The surface this binder covers is a mostly helical, largely hydrophobic patch, with an exposed phenylalanine-proline loop in its midst and charged side chains around its edges. It belongs to a putative PIN family toxin component of a toxin-antitoxin system from Actinomycetes.

The target sequence, possibly one domain of the protein: MRRVLVDTNVVVSALIFPGSRPARALWTVIETERLVLTQWILDELRDVVGRKWPDRLSALDLFLGTVGYELLDAGSPGVEVRDVDDQRILDAAISGNVDVIVTGDKDFFALEIDRPLILTARDYLDSVAHQ

The starting design, a 63-residue minibinder: QSNAEKAAAFIAVTAEFVIDRMENPEPFEDYDDDDDDDDDGDPEKQFQYVLEFFLKMLRKYFQ

All structures and binding outcomes here are predicted by computer, and none has been measured.

The binder's first helix lays Phe10, Val13 and Phe17 across a stretch of the target that includes Leu15, Trp27, Trp53 and Phe63. A short second helix leads into an aspartate-rich loop, and the third helix runs past the target's Pro18, Trp27 and Glu31. Each trial mutates the best binder so far, called the incumbent, and is compared with it.

## Trial 1: F17E

What does F17E do in the binder's first helix? It sharply reduces predicted binding, and the starting design stays. Binder Phe17 nestles among the target's Leu15, Ile16, Val49, Trp53 and Arg56, whereas the glutamate variant cannot be placed reliably. Burying a charge among mostly nonpolar neighbours probably costs too much, even with an arginine nearby.

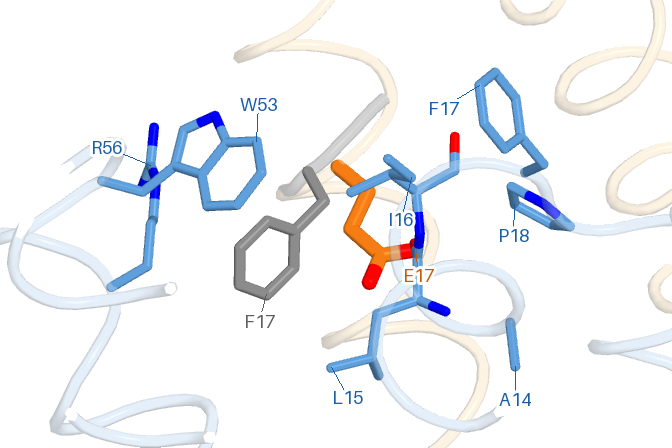
F17E laid onto the earlier pose, with the old side chain gray, the new one orange and target residues, including Leu15, Trp53 and Arg56, blue. The close-ups each come from a single predicted structure, whose polar contacts are dashed; the discussion ignores those that don't recur across predictions.

## Trial 2: R21N/Y31I

How does R21N/Y31I fare? Predicted affinity is about the same, so neither mutation is kept. In the first helix, Arg21 hydrogen bonds to the backbone of target Ile16, while asparagine simply rests against that residue. In the loop, a loosely engaged tyrosine becomes an isoleucine touching target Phe17. Gains and losses may cancel.

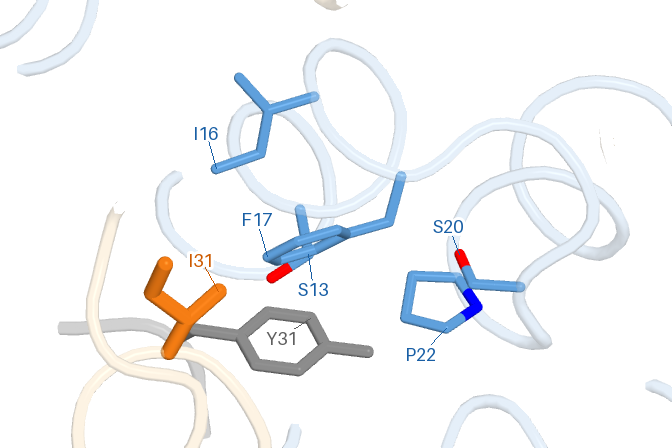
Y31I beside the target's Ser13, Phe17 and Pro22.

## Trial 3: Y61R

What happens with Y61R, near the end of the third helix? The variant is less likely to bind, by the model, and is dropped. Tyrosine lies against target Trp27 and hydrogen bonds to target Glu31. Arginine could in principle pair with that glutamate, but it finds no lasting partner, suggesting that the ring's fit matters more than opposite charge.

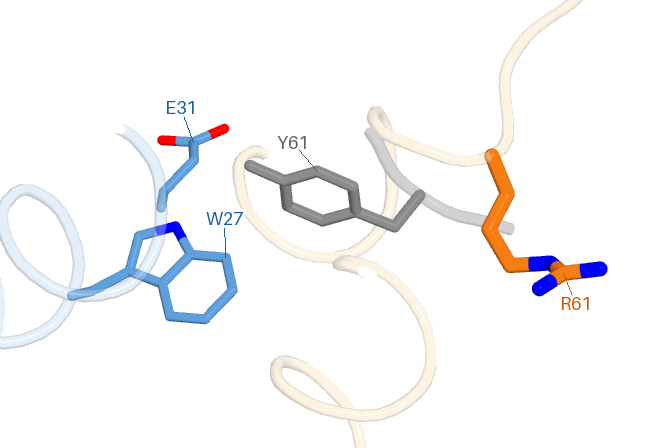
Y61R with the target's Trp27 and Glu31.

## Trial 4: D30N/F53Y

Does D30N/F53Y shift the prediction? Predicted binding is essentially unchanged, and the incumbent stands. Binder position 30 has no stable contact with the target before or after. In the third helix, Tyr53 still covers the target's Pro18 and Gly19, though it loses Arg24. Either aromatic ring seems to suit this loop.

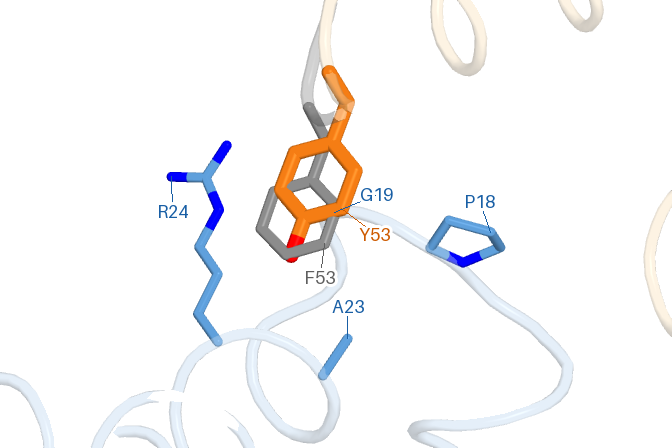
F53Y next to the target's Pro18, Gly19 and Arg24.

## Trial 5: F17T/F28Y/Y31N

What comes of changing three aromatic residues with F17T/F28Y/Y31N? Predicted affinity is far lower, and the variant is discarded. No dependable complex emerges, so new contacts cannot be read. Threonine is probably too small and polar to replace binder Phe17, but altering Phe28, which lay against the target's Val12, Ile16 and Lys52, or the loop's Tyr31 may also contribute.

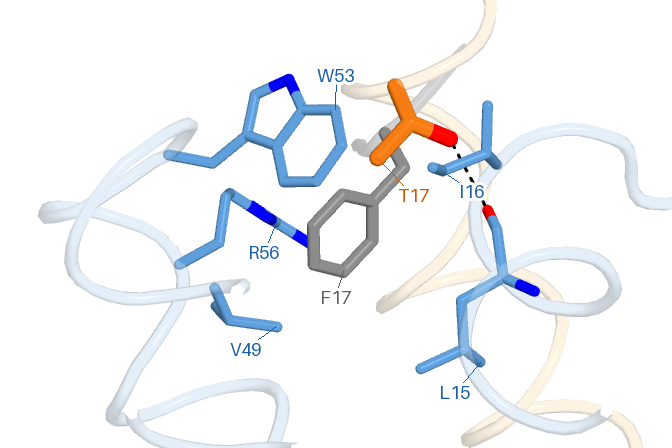
F17T among the target's Leu15, Ile16, Val49, Trp53 and Arg56.

## Trial 6: E16S

How does the first helix respond to E16S? Predicted binding holds level, and the mutation is not adopted. The glutamate's salt bridge to target Arg56 gives way to a hydrogen bond from serine. A neutral polar partner appears to be enough here, perhaps because water weakens exposed charge pairs.

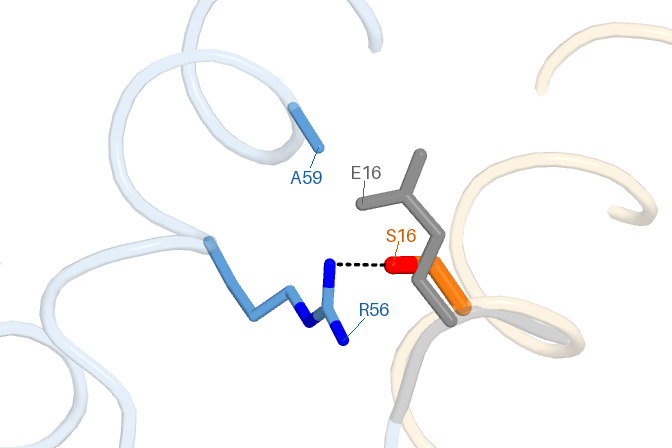
E16S near the target's Arg56 and Ala59.

## Trial 7: A9Q/V13F

What do the larger side chains of A9Q/V13F bring? By the model, this variant is much less likely to bind, and it is set aside. In the first helix, Ala9 sits against target Thr66, and Val13 fits between the target's Leu15, Ala59 and Phe63. The variant has no trustworthy docked position. Crowding is a plausible cause, though neither mutation is tested alone.

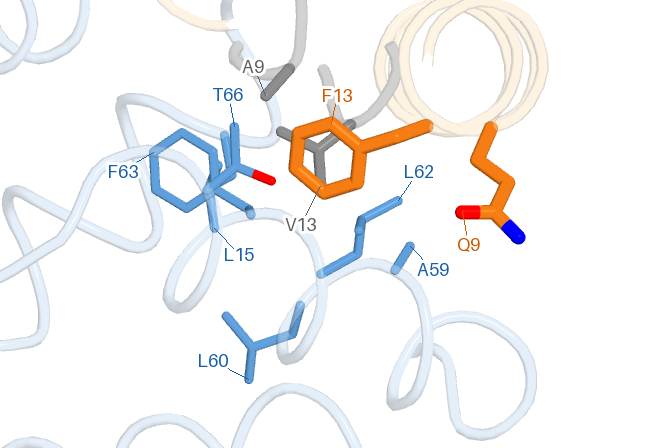
A9Q/V13F facing the target's Leu15, Ala59, Phe63 and Thr66.

## Trial 8: D33H

What is the effect of D33H in the acidic loop? Predicted binding is improved, making this the new incumbent. Aspartate touched the target's Gly104 and Thr120, whereas histidine lies against target Phe17. Binder Phe28 joins it there and Pro27 reaches target Trp53, although some first-helix contacts lapse. A ring likely gives the loop a better hold on the exposed phenylalanine.

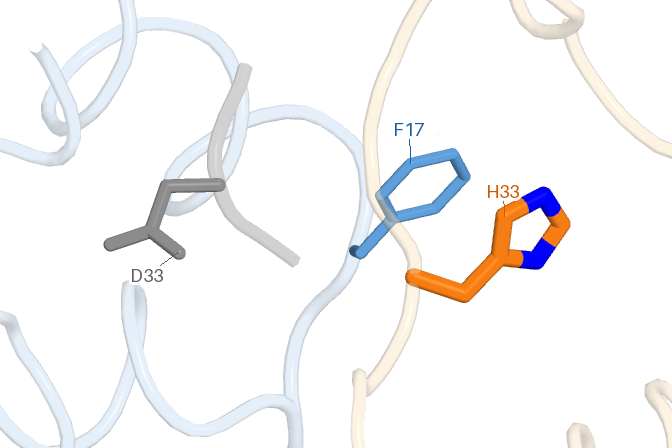
D33H by target Phe17, with the old binder laid onto the new pose.

## Trial 9: H33Y/F54H

Where does H33Y/F54H lead? To higher predicted affinity, and both mutations are carried forward. Tyr33 keeps the contact with target Phe17 and adds a hydrogen bond to the backbone of target Ser20. In the third helix, His54 only grazes target Pro18, which phenylalanine had pressed against. The tyrosine looks the likelier source of the gain, but the two changes are not separated.

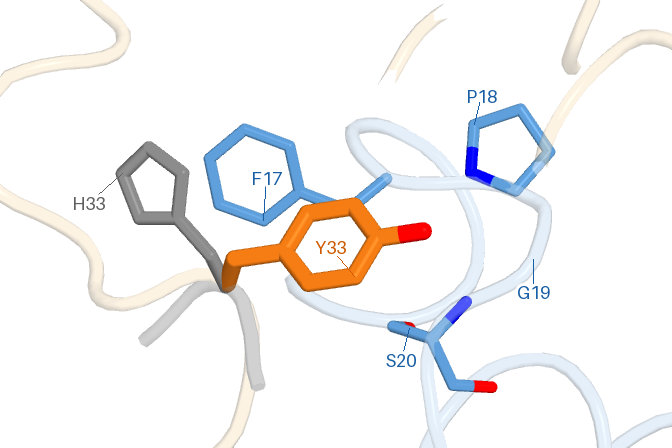
H33Y along the target loop from Phe17 to Ser20.

## Trial 10: P27L/F62L

How do the two leucines of P27L/F62L compare with the incumbent? They reduce predicted binding and are not kept. In the second helix, position 27 touches target Trp53 either way, while position 62 has no regular target partner in either form. Contacts shift elsewhere, with binder Asn3 losing target Glu31, but those at the mutated sites do not explain the decline.

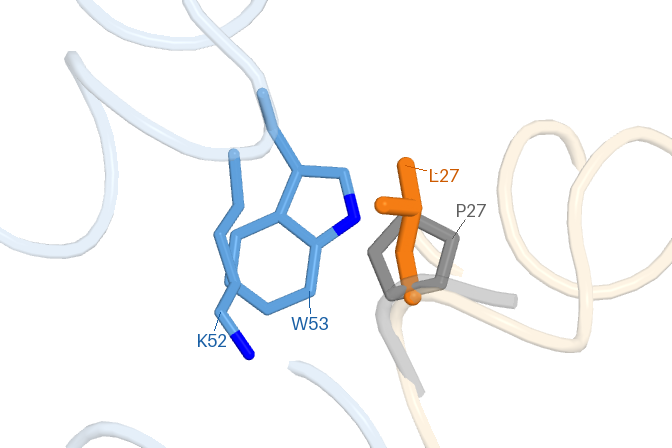
P27L beside the target's Lys52 and Trp53.

## Trial 11: F17E/D34L/V50P

What follows from F17E/D34L/V50P? Predicted affinity falls steeply, no reliable complex is found, and the incumbent remains. F17E was already very damaging alone in trial 1. In addition, Leu34 cannot make aspartate's salt bridge to target Arg21, and Pro50 may distort the third helix where valine met target Pro18. Their separate costs are unknown.

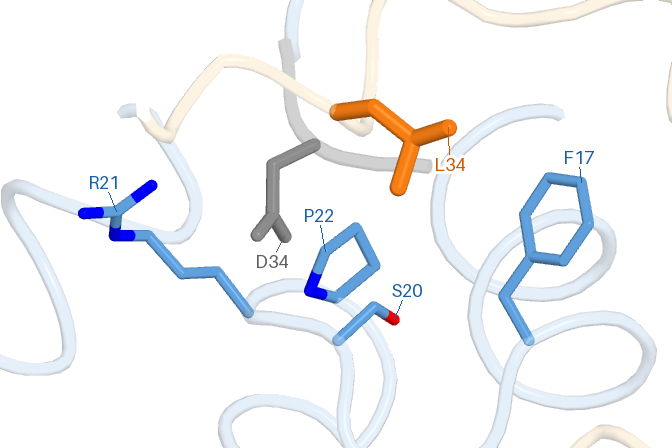
D34L laid onto the earlier pose, near the target's Ser20, Arg21 and Pro22.

## Trial 12: N3L/Y49R

Does N3L/Y49R make a difference? The model finds it about as likely to bind, so the incumbent is retained. Leu3 still touches target Glu31 but cannot make asparagine's hydrogen bond to its backbone. Arg49 just brushes target Gly19, where tyrosine made fuller contact. Neither original interaction appears decisive.

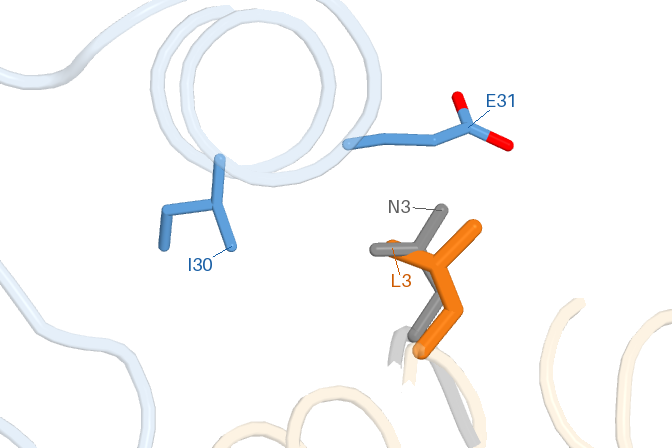
N3L with the target's Ile30 and Glu31.

## Trial 13: E16Q/Y49R/V50A

What about E16Q/Y49R/V50A? Predicted affinity is higher, and all three mutations enter the incumbent. Gln16 replaces the salt bridge to target Arg56 with a hydrogen bond, Ala50 preserves valine's contact with target Pro18, and Arg49 skims the same target loop. The binder's Asp34 and Asp35 also rearrange their hydrogen bonding around target Arg21. No single mutation can be credited, and the contacts offer no clear explanation.

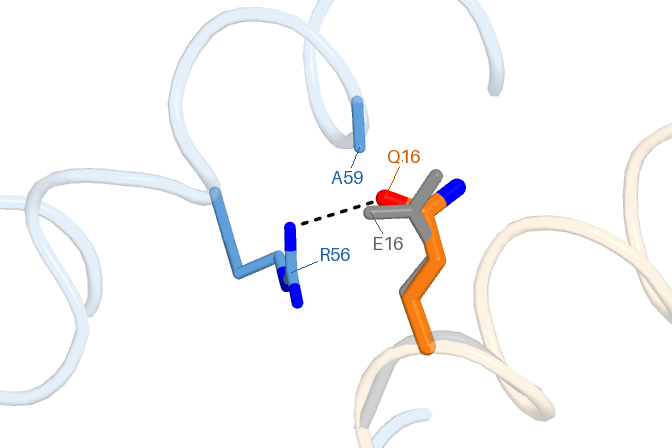
E16Q alongside the target's Arg56 and Ala59.

## Trial 14: F10I/F17V

What happens when F10I/F17V exchanges rings for branched side chains? Predicted binding is greatly reduced, and the pair is rejected. Ile10 retains the target's Trp27 and Phe63 but loses Leu15 and Leu26. Val17 holds only target Ile16, giving up Leu15, Trp53 and Arg56. Both replacements are hydrophobic, so size and shape probably matter at one or both positions.

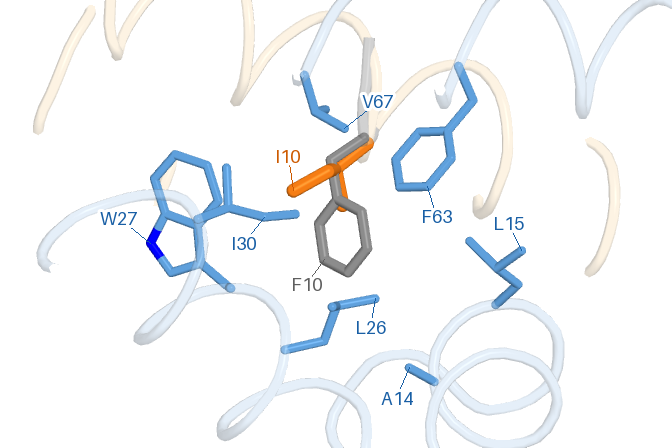
F10I amid the target's Leu15, Leu26, Trp27 and Phe63.

## Trial 15: K6D

How does the charge reversal K6D play out? It leaves predicted affinity about where it was and is not carried forward. Aspartate touches the target's Trp27, Ile30 and Val67, just as lysine did. Neither forms a salt bridge to the target, which may be why this first-helix position accepts either charge.

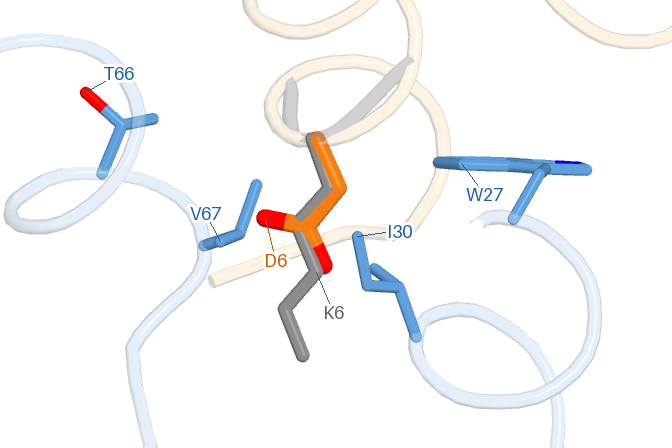
K6D against the target's Trp27, Ile30 and Val67.

## Trial 16: F53Y

What does F53Y do on its own? Predicted binding is effectively unchanged, and phenylalanine stays. Tyrosine keeps the target's Pro18, Gly19 and Arg24 within reach while losing Ala23. In agreement with trial 4, the added hydroxyl seems to offer little.

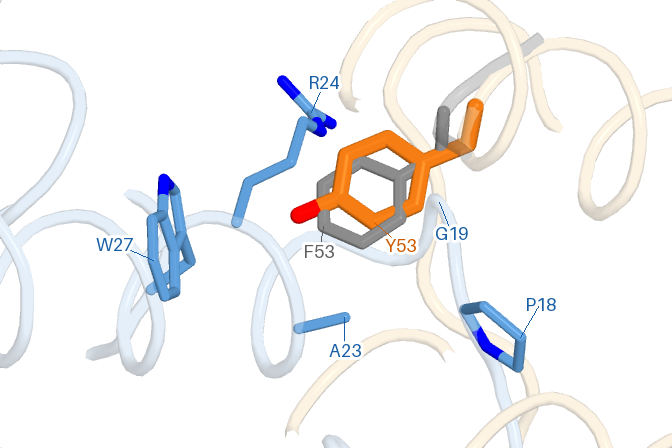
F53Y by the target's Pro18, Gly19, Ala23 and Arg24.

## Trial 17: D20W/F53I/K60Y

How does the design take D20W/F53I/K60Y? It becomes far less likely to bind, by the model, and the incumbent stays. Trp20 leans on the target's Trp53 and Arg56 but forfeits aspartate's salt bridge to the latter. Ile53 scarcely reaches the target's Pro18 and Gly19, and Tyr60 loses lysine's salt bridge to target Glu31. Any of these losses could contribute.

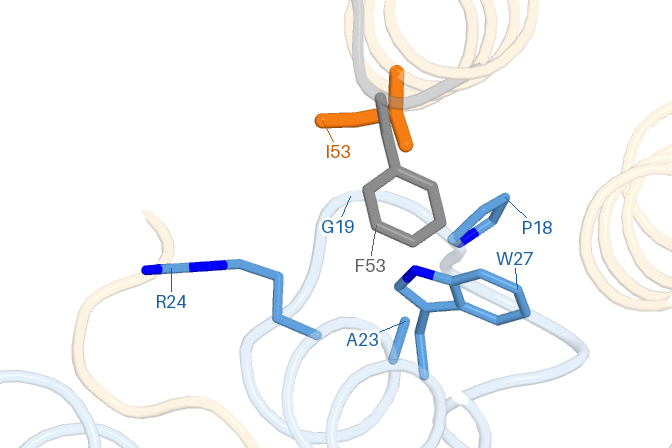
F53I near the target's Pro18, Gly19, Ala23 and Arg24.

## What the predictions favor

The best design overall comes from trial 13. It carries E16Q/D33Y/Y49R/V50A/F54H relative to the start, and its predicted binding is far better.

Its sequence: QSNAEKAAAFIAVTAQFVIDRMENPEPFEDYDYDDDDDDDGDPEKQFQRALEFHLKMLRKYFQ

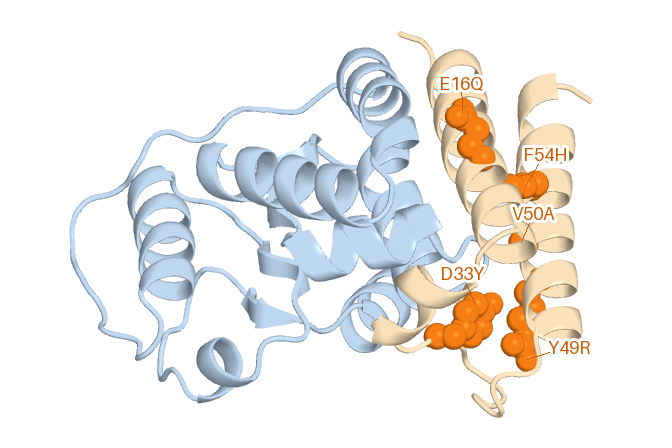
The whole final complex, with the target pale blue, the binder pale orange and side chains that differ from the start as orange spheres.

The predictions favor a closely fitted hydrophobic face on the binder's first helix. Phe17 has the strongest case, since every variant replacing it fares far worse, although only glutamate is tested alone. Phe10 and the smaller Ala9 and Val13 also look worth preserving, on the evidence of paired mutations.

Elsewhere, the model prefers rings against the target's exposed rings: histidine or tyrosine at binder position 33 for target Phe17, phenylalanine or tyrosine at 53 for target Pro18, and tyrosine at 61 for target Trp27. The edges allow more choice. Binder position 6 accepts either charge, and position 16 can meet target Arg56 with a neutral hydrogen-bonding group. The salt bridges from binder Asp20, Asp34 and Lys60 to target Arg56, Arg21 and Glu31, respectively, are prudent to keep, though none is tested by itself.

The changes to avoid, by these predictions, are putting charge into the hydrophobic patch, shrinking the aromatic anchors, trading binder Tyr61 for arginine, and adding bulk where the first helix already sits close to the target.